# A Helical Binder on a PemK/MazF Family Toxin

## The covered surface

The surface examined here combines a greasy stripe with a strongly charged border. It belongs to a type II toxin-antitoxin system toxin of the PemK/MazF family, from *Priestia megaterium*; toxins of this family typically cut RNA. The binder is a minibinder of 83 residues, built mainly from helices.

Structures and outcomes alike were computed, not measured: a prediction model supplied each complex, and each effect came from comparing how the model rated the two interfaces.

Target: MSNELNNNSSNTATPAKFRDKELELGQCFLAYVNFREPLEHQGKNRPIVIFRDTEENKLYAFPVTSQIDTPFNKRYGYRVKDLDAAGFSKDSVIQCHSSNLKEIKPENIRRQLGNLSERDVTGLLIKSLQVRQMEKAQERRLSQRNELER

Starting design: RRRRRRRRDDDDDELELRLDMENARYLMFLLSQAVQTEREGEFVEALEKTLADMIPRAREMFLERVKNRGGRYNEVYRRIKDV

Co-folded model of the target and the binder:
């Protein structure tokens, strides 16, 4: 009700439309993500999946993309199975590589798209674990290469 | 001929420990997400495989952190403590 009128009253900081404590894994949002932090207009609204780190009390997001066929996304992306539940209109992957993880602020969340199905939550967590193992193996290989160069 | 005194072996062990310690922190992050969404039962099987491949010191530190969390983590700990 009336989500149009409350957006005009911010004075010092834009109030978040979503309460921080209610944000948890599996929720899918359209959110502003700026990957070129020096320039305020370099970000874009994009689909994301929310992650909460309760130890640090920080919100993170994995981006969602319909570019499902790139080598990077085929290797490091979780292919969403239940698109309707998530609110995604196209075949989509959730980008699970640690370089894709972005800390987000609640005020940058625009609207909820949906919720991952239970099997997509489980699959995302398992894929994220697998991706981390791949990253560890890559880090090991790079460290060995650096040792030889010295 | 025998060449067992290798600094490379010691450096590899330190690298593996560092990587597994960083991995353990990320595993705890993922496990916390699984517990929050009540998916820990399904996640634990994959977690067990990962823990089995970790060096023992890193695995033991992860297990201690899970044990110390209590609550819903107690069932997770019970399933993974013998990996």
């Amino acid at each position: 009700m009336s989500n149009e009128l409350n957006n005009n009253s911010s004075n010092t900081a834009t109030p978040a439309k979503f309460r921080d404590k209610e944000l948890e894994l599996g929720q899918c949002f359209l959110a502003y993500v700026n990957f070129r932090e020096p320039l305020e207009h370099q970000g874009k609204n994009r689909p994301i999946v929310i992650f909460r780190d309760t130890e640090e009390n920080k919100l993170y997001a994995f981006p969602v993309t319909s570019q499902i066929d790139t080598p990077f996304n085929k290797r490091y992306g979780y292919r969403v199975k239940d698109l309707d539940a998530a609110g995604f209109s196209k075949d989509s992957v959730i980008q699970c590589h640690s370089s894709n993880l972005k800390e987000i602020k609640p005020e940058n969340i625009r609207r909820q798209l949906g919720n991952l199905s239970e099997r997509d939550v489980t699959g995302l967590l398992i894929k994220s674990l697998q991706v981390r193992q791949m990253e560890k193996a890559q880090e090991r290989r790079l460290s060995q290469r650096n040792e030889l160069e010295r | 001929r025998r060449r067992r005194r290798r600094r490379r072996d010691d450096d590899d062990d330190e690298l593996e420990l560092r990587l597994d310690m960083e991995n353990a922190r990320y595993l705890m992050f993922l496990l916390s997400q699984a517990v929050q969404t009540e998916r820990e039962g399904e996640f634990v099987e994959a977690l067990e495989k990962t823990l089995a491949d970790m060096i023992p010191r890193a695995r033991e530190m992860f297990l201690e952190r899970v044990k110390n969390r209590g609550g819903r983590y107690n069932e997770v700990y019970r399933r993974i403590k013998d990996v």

On the target, Val121, Leu125, Ile126 and Leu129 form the apolar stripe. Arg132, Lys136, Glu139 and Arg140 continue from it as a charged region. To one side lie Leu25, Phe51 and Arg52, with Glu55 at the edge. In the starting design, binder helix 1 spanned much of this surface, helix 2 covered the apolar stripe, and helix 3 reached Glu55 through two arginines. Each variant below was compared with the incumbent, the best design up to that point.

## Helix 2 on the apolar stripe

The first variant carried Ala46Leu, in the middle of helix 2. The mutation appeared detrimental to binding, by prediction, and the starting design remained the incumbent. Ala46 had rested against the target's Ile126; Leu46 touched both Ile126 and Leu129. Meanwhile Thr50, one turn along the binder helix, lost its own contact with Leu129. The larger side chain may have crowded a place that suited a small one.

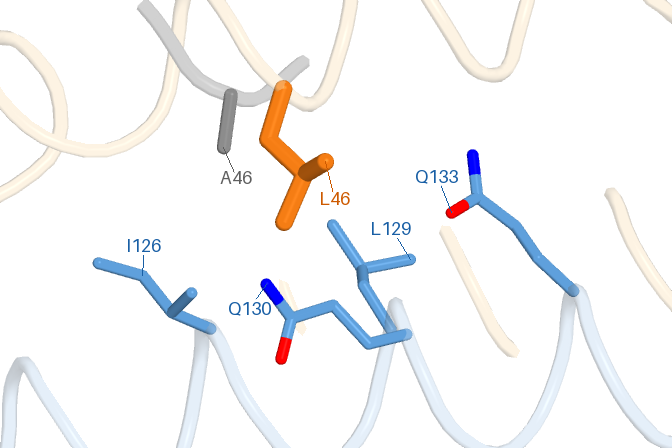
Ala46Leu near the target's Ile126, Leu129, Gln130 and Gln133, with the old side chain in gray, the new one in orange and target residues in blue. Each close-up shows one of several predicted models, with close polar atoms joined by dashes; only those that persist from model to model count as bonds in the text.

The next variant tested Leu47Tyr, beside the previous site. There was reason to expect that this mutation made binding to the target much weaker, so the incumbent stayed. Leu47 had made slight contact with the target's Leu129, and Tyr47 made a fuller one. Elsewhere, however, the binder's Glu22 lost a salt bridge to Arg132, Asn23 lost a hydrogen bond to Gln133, and Thr37 moved off Val121. The bulkier, partly polar tyrosine may have disturbed the fit around it.

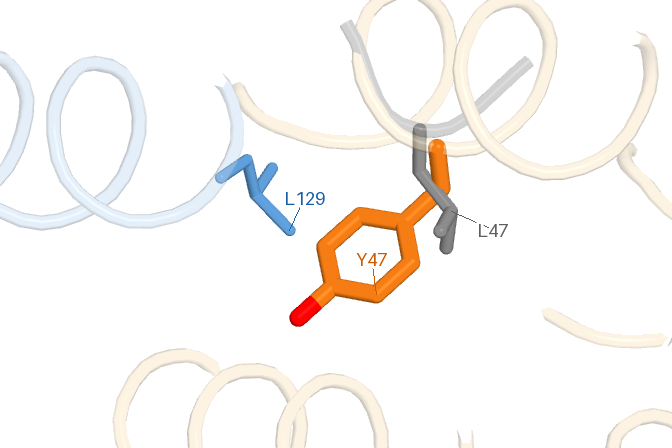
Leu47Tyr beside the target's Leu129.

A triple variant, Leu19Asp/Phe29Ile/Phe43Trp, altered helix 1 twice and helix 2 once. Predicted binding verdict for the three in the binder: much worsened. The incumbent was kept. Leu19 had lain along the target's Lys136 and Glu139, Phe29 against Phe51 and Asp53, and Phe43 against Leu125 and Leu129. The model could not place the new binder reliably, so the replacement contacts cannot be read. Aspartate would put a negative charge near Glu139, a plausible handicap, but the three effects cannot be separated.

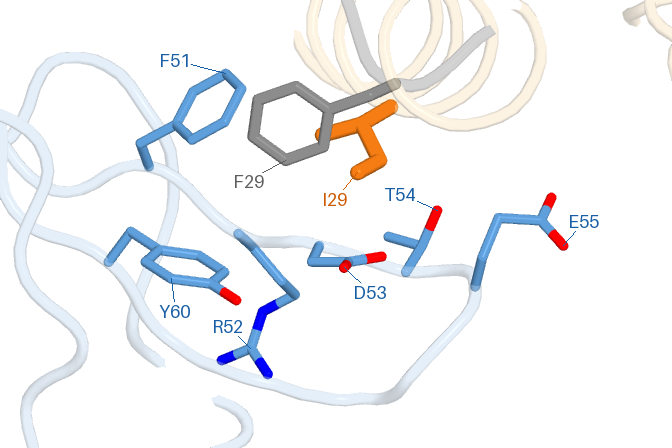
Phe29Ile near the target's Phe51, Arg52, Asp53, Thr54, Glu55 and Tyr60.

## Helix 1 beside Phe51 and Arg52

The following variant made one small change in helix 1, Gln33Asn. Gln33Asn — predicted call: far better. It became the new incumbent. Gln33 had touched Leu25, Phe51 and Leu125 on the target, and its side chain had hydrogen-bonded to the backbone of Arg52. Asn33 kept that hydrogen bond and the contacts with Leu25 and Phe51, but gave up Leu125. Nearby, the binder's Tyr26 gained contact with Ser98, and Phe29 with Leu101. The shorter amide may have let the helix settle more comfortably while keeping its polar anchor.

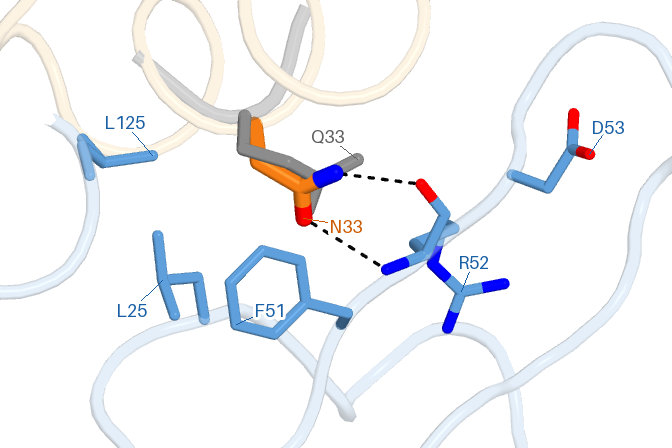
Gln33Asn near the target's Leu25, Phe51, Arg52, Asp53 and Leu125.

Leu19Ser/Ser32Thr/Phe43Met was then built on the Asn33 design. Following these mutations, the binder was predicted to bind the target more weakly, and the incumbent held. Leu19 had covered Lys136, Glu139 and Arg140, whereas Ser19 only grazed Glu139. Thr32 kept the light contacts of Ser32 with Arg52 and Thr54, and Met43 still met Leu125 and Leu129. The binder's Asp53 gained a salt bridge to Arg140, while Asn23 lost its hydrogen bond to Gln133. The small, polar serine's loss of contact is a likely contributor, though the variant does not isolate it.

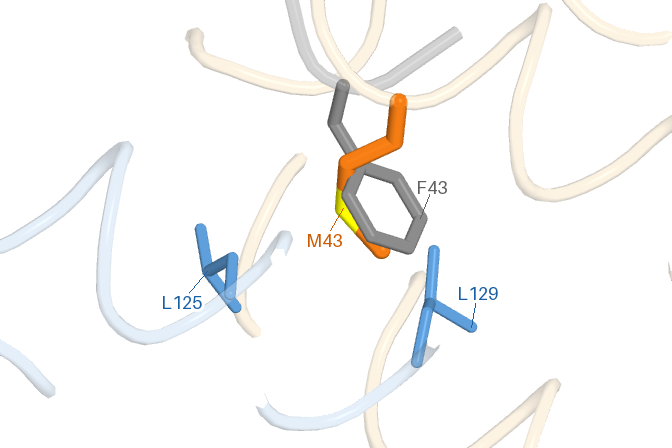
Phe43Met near the target's Leu125 and Leu129.

Gln36Glu changed a residue farther along helix 1, at the margin of the interface. It appeared inconsequential for predicted binding, and the incumbent was unchanged. Gln36 had lightly touched the target's Glu24 and Arg52; Glu36 kept only the faint contact with Glu24. Tyr26 also left Ser98 and Phe29 left Leu101, while Ala46 regained Ile126. The slight contacts at this site may explain why a new negative charge mattered little. The result also cautions against giving the Ser98 and Leu101 contacts too much weight.

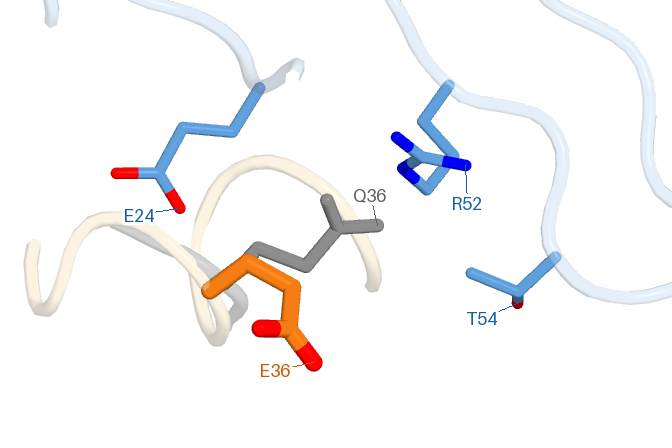
Gln36Glu near the target's Glu24, Arg52 and Thr54.

Asn74Arg lay in helix 4, away from the target. There was reason to expect that it made binding neither stronger nor weaker, so the incumbent stood. Neither Asn74 nor Arg74 had a lasting contact with the target, and the one change noted elsewhere was contact between the binder's Ala46 and Ile126. Distance probably explains the result: even a large charged side chain has little direct influence where it meets nothing.

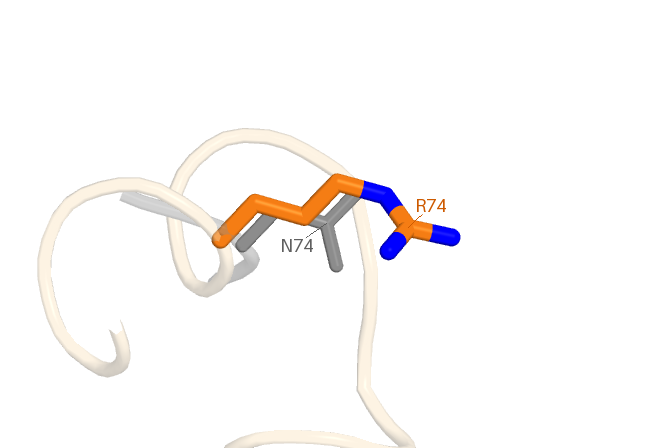
Asn74Arg in helix 4, where no target residue is close enough to be drawn.

Asn33Thr returned to the site beside Phe51. Predicted binding verdict for Asn33Thr in the binder: much worsened. The incumbent remained. Asn33 had touched Leu25 and Phe51 and hydrogen-bonded to the backbone of Arg52. Thr33 met Leu25 and Leu125 instead, without the hydrogen bond. Asn23 also lost its bond to Gln133, and Tyr26 and Phe29 withdrew from Ser98 and Leu101. Loss of the amide's polar contact with Arg52 probably contributed.

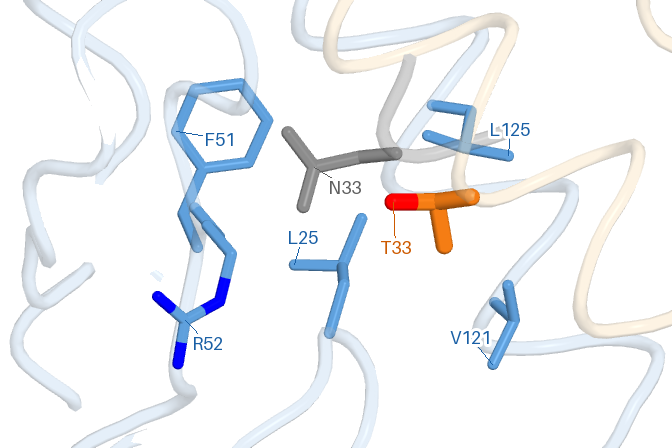
Asn33Thr near the target's Leu25, Phe51, Arg52, Val121 and Leu125.

## Along helix 1, from Ser143 to Glu118

Leu15Ile/Glu22Asp/Ser32Gly affected three points along helix 1. Leu15Ile/Glu22Asp/Ser32Gly — predicted call: no difference. The incumbent was retained. Ile15 made firmer contact with the target's Ser143 than Leu15 had. Glu22 had sat near Glu139, an unfavorable pairing of like charges; Asp22 instead lightly touched Arg132. Gly32 lost the slight contacts of Ser32 with Arg52 and Thr54. These small shifts may have offset one another, but the contacts cannot show that they did.

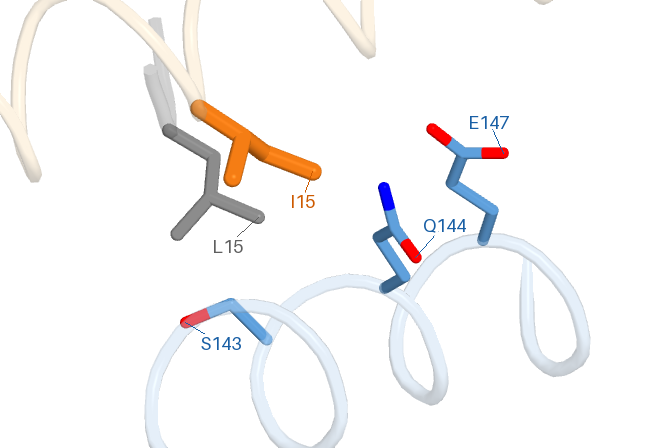
Leu15Ile near the target's Ser143, Gln144 and Glu147.

Asn23Trp/Asn33Ile/Gln36Arg made larger changes in the same helix. Following them, the binder was predicted to bind the target far more weakly, and the incumbent was kept. Trp23 exchanged a hydrogen bond to Gln133 for contacts with Leu129, Arg132 and Gln133. Arg36 gained a salt bridge to Glu24. Ile33 touched Leu25 and Leu125 but lost Phe51 and the hydrogen bond to Arg52's backbone. Isoleucine cannot replace an amide's polar side-chain interaction, a plausible part of the loss, although the other two mutations may share it.

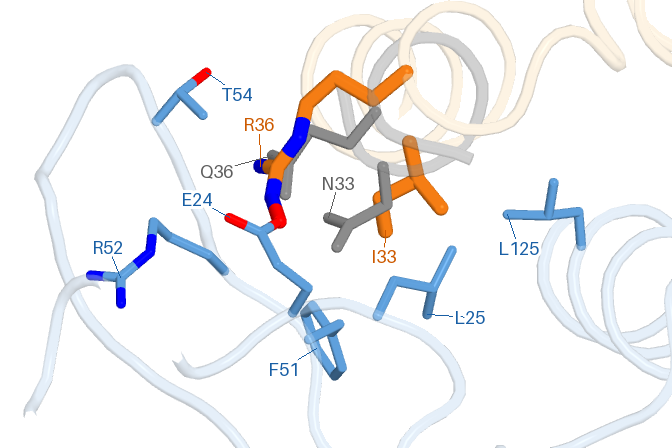
Asn33Ile and Gln36Arg near the target's Glu24, Leu25, Phe51, Arg52, Thr54 and Leu125.

Leu15Glu/Asn23Asp/Asn33Gln followed. Together these mutations appeared detrimental to binding, by prediction, and the incumbent stayed in place. Glu15 lost the faint contact with Ser143. Asp23 gained salt bridges to Arg132 and Lys136, but Glu16 lost its own to Arg140. Gln33 preserved the hydrogen bond to Arg52's backbone while exchanging Phe51 for Leu125. The new acidic charges may have redistributed the ionic contacts without net benefit; no single mutation can be blamed.

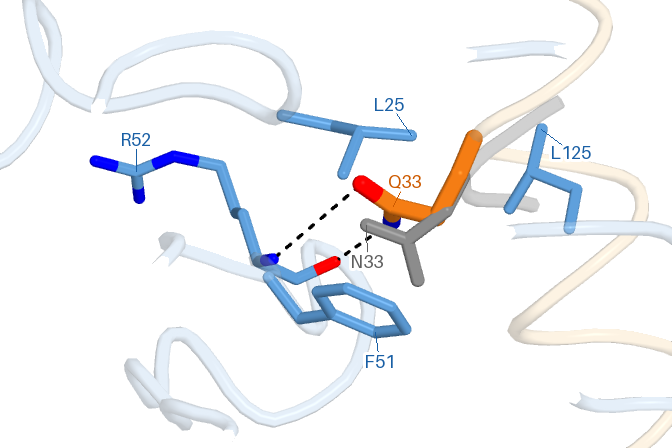
Asn33Gln near the target's Leu25, Phe51, Arg52 and Leu125.

Thr37His tested the end of helix 1 nearest Glu118. There was reason to expect that it made binding to the target much weaker, and the incumbent was not replaced. Thr37 had touched Leu25 and Val121. His37 kept Val121 and gained both contact and a hydrogen bond with Glu118, but lost Leu25. Asn23 also lost its bond to Gln133, and Asn33 its contact with Phe51. The larger, more polar ring may have suited this partly apolar spot poorly despite its new hydrogen bond.

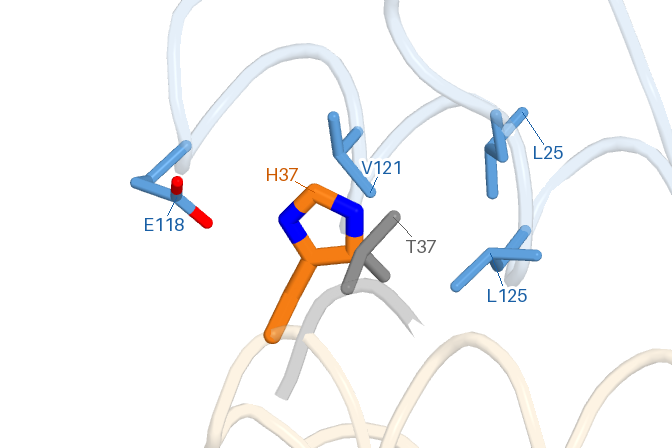
Thr37His near the target's Leu25, Glu118, Val121 and Leu125.

## The apolar stripe and its charged borders

Tyr26Leu/Phe43Met/Leu47Lys altered three residues facing the target. Predicted binding verdict for the three in the binder: much worsened. The incumbent remained. Tyr26 had met Ser98 and Arg132, Phe43 had met Leu125 and Leu129, and Leu47 had lightly touched Leu129. No dependable placement emerged for the variant, so its new contacts are unknown. A lysine charge near apolar Leu129 is a reasonable concern, but the loss cannot be assigned to it alone.

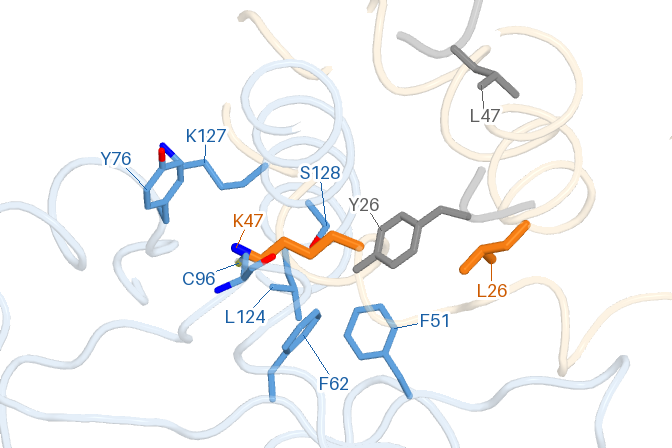
Tyr26Leu and Leu47Lys, with the variant laid onto the earlier design's pose, near the target's Phe51, Phe62, Tyr76, Cys96, Leu124, Lys127 and Ser128.

Arg69His moved attention to helix 3 and the edge around Glu55. Arg69His — predicted call: no difference. The incumbent stood. Arg69 had formed a salt bridge to the target's Glu55 and a hydrogen bond to Thr54; His69 retained contact with Glu55 but neither of those interactions. Residual contact with Glu55 may have been enough at this site, though the contacts alone do not settle why the loss cost so little.

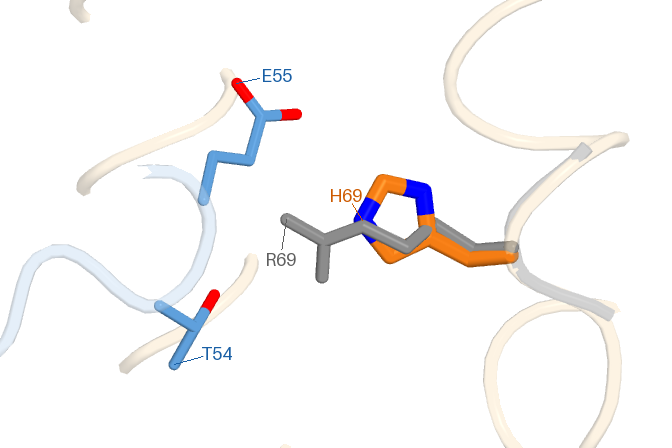
Arg69His near the target's Thr54 and Glu55.

Glu22Gln/Arg39Lys/Phe43Arg changed charge on both of the main binding helices. Following these mutations, the binder was predicted to bind the target far more weakly, leaving the incumbent in place. Lys39 kept the contact and salt bridge that Arg39 had made with Glu118, and Gln22 touched Arg132. Arg43 left Leu125 and Leu129 for a salt bridge to Glu118 and a hydrogen bond to Thr122, and the whole binder shifted. Replacing an aromatic ring with a charge on the apolar stripe probably contributed, but the combination leaves its share uncertain.

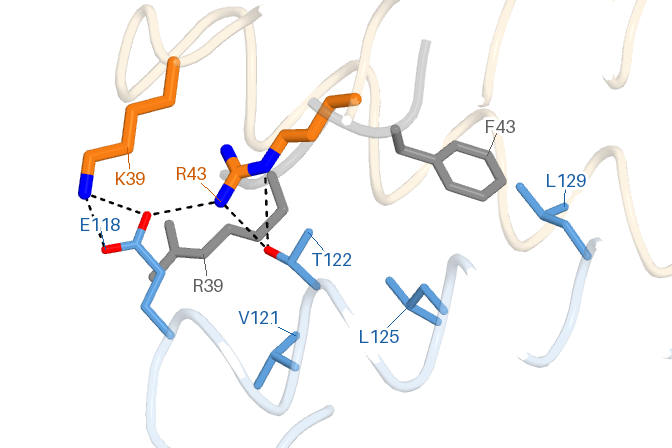
Arg39Lys and Phe43Arg near the target's Glu118, Val121, Thr122, Leu125 and Leu129.

Leu27Ile/Asn33Gln/Ile55Pro combined two helix 1 mutations with one in a loop. The set appeared inconsequential for predicted binding, and the incumbent was retained. Ile27 made firmer contact with Leu129 than Leu27 had. Gln33 kept Leu25, Phe51 and the hydrogen bond to Arg52's backbone, and added Leu125. Pro55 merely grazed Arg140. Preservation of the amide's polar contact may have helped limit any loss, but compensation among the three mutations cannot be excluded.

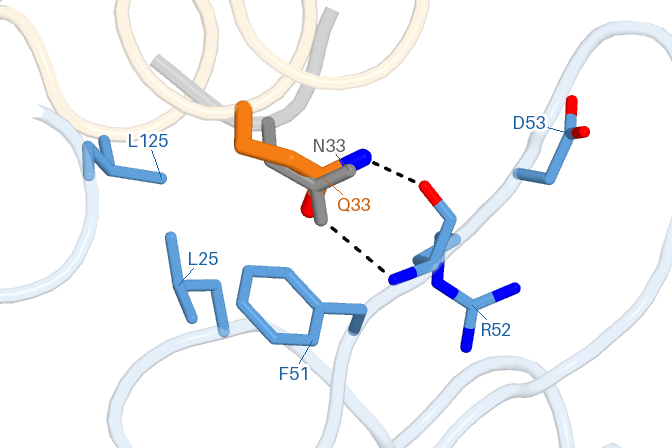
Asn33Gln near the target's Leu25, Phe51, Arg52, Asp53 and Leu125.

Leu27Phe/Lys49Glu/Thr50Val brought one change to helix 1 and two to helix 2. There was reason to expect that the set made binding to the target stronger, and this variant became the incumbent. Leu27 had lightly touched Leu129 and Gln133; Phe27 made solid contact with Leu129 and Arg132. Val50 kept Thr50's contacts with Leu129 and Gln133, while residue 49 met nothing before or after. Phe43 and Ala46 gained contact with Ile126, and Leu47 with Leu129. Added apolar surface at positions 27 and 50 may have helped, although the mutations were not separated.

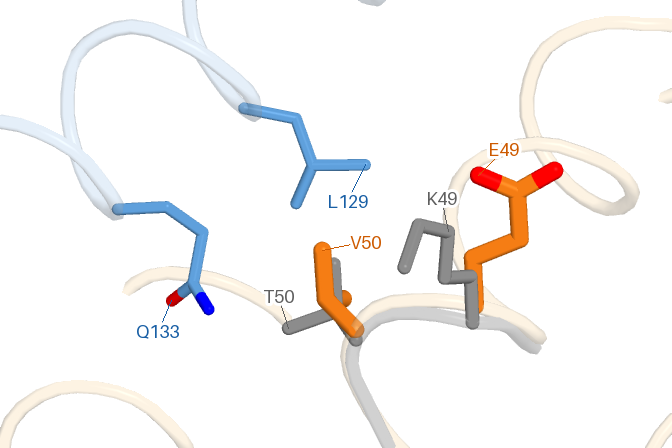
Lys49Glu and Thr50Val near the target's Leu129 and Gln133.

That last variant was the best design overall, predicted to bind far more strongly than the starting design. It combined Gln33Asn with Leu27Phe/Lys49Glu/Thr50Val.

Final design: RRRRRRRRDDDDDELELRLDMENARYFMFLLSNAVQTEREGEFVEALEEVLADMIPRAREMFLERVKNRGGRYNEVYRRIKDV

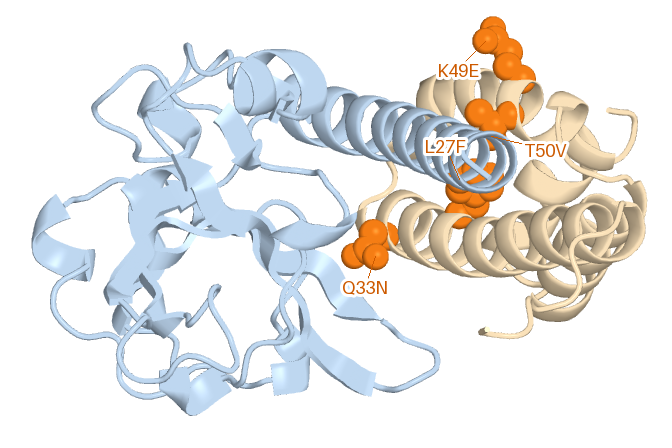
The whole final complex, with the target in pale blue, the binder in pale orange and the side chains that differ from the start shown as orange spheres.

## What this target wants from a binder

The predictions favor an apolar face on helix 2 against Leu125, Ile126 and Leu129. Phe43 is the safest choice tried at its position, although every replacement came with other mutations. Position 46 favors small alanine over leucine, and position 47 favors leucine over tyrosine; lysine there was tested only in a losing combination. Phenylalanine at 27 and valine at 50 belong to the best design, but their separate value is unproven.

On helix 1, position 33 favors a side-chain amide that can reach Arg52's backbone. Asparagine clearly surpassed glutamine in the direct comparison, yet glutamine was tolerated in one later combination. Threonine was much worse, and isoleucine fared badly in company. Thr37 is preferable to histidine. Leu19 is worth keeping beside Lys136 and Glu139, with the reservation that its polar replacements were never tested alone.

Charge appears most useful around the stripe, as in Glu16 with Arg140 and Arg39 with Glu118, rather than within it. Yet a new salt bridge or hydrogen bond did not guarantee a better prediction, and losing the one from Arg69 to Glu55 made little difference. The predictions favor preserving the apolar fit and the Arg52 anchor first, and avoiding bulk or charge that disturbs them.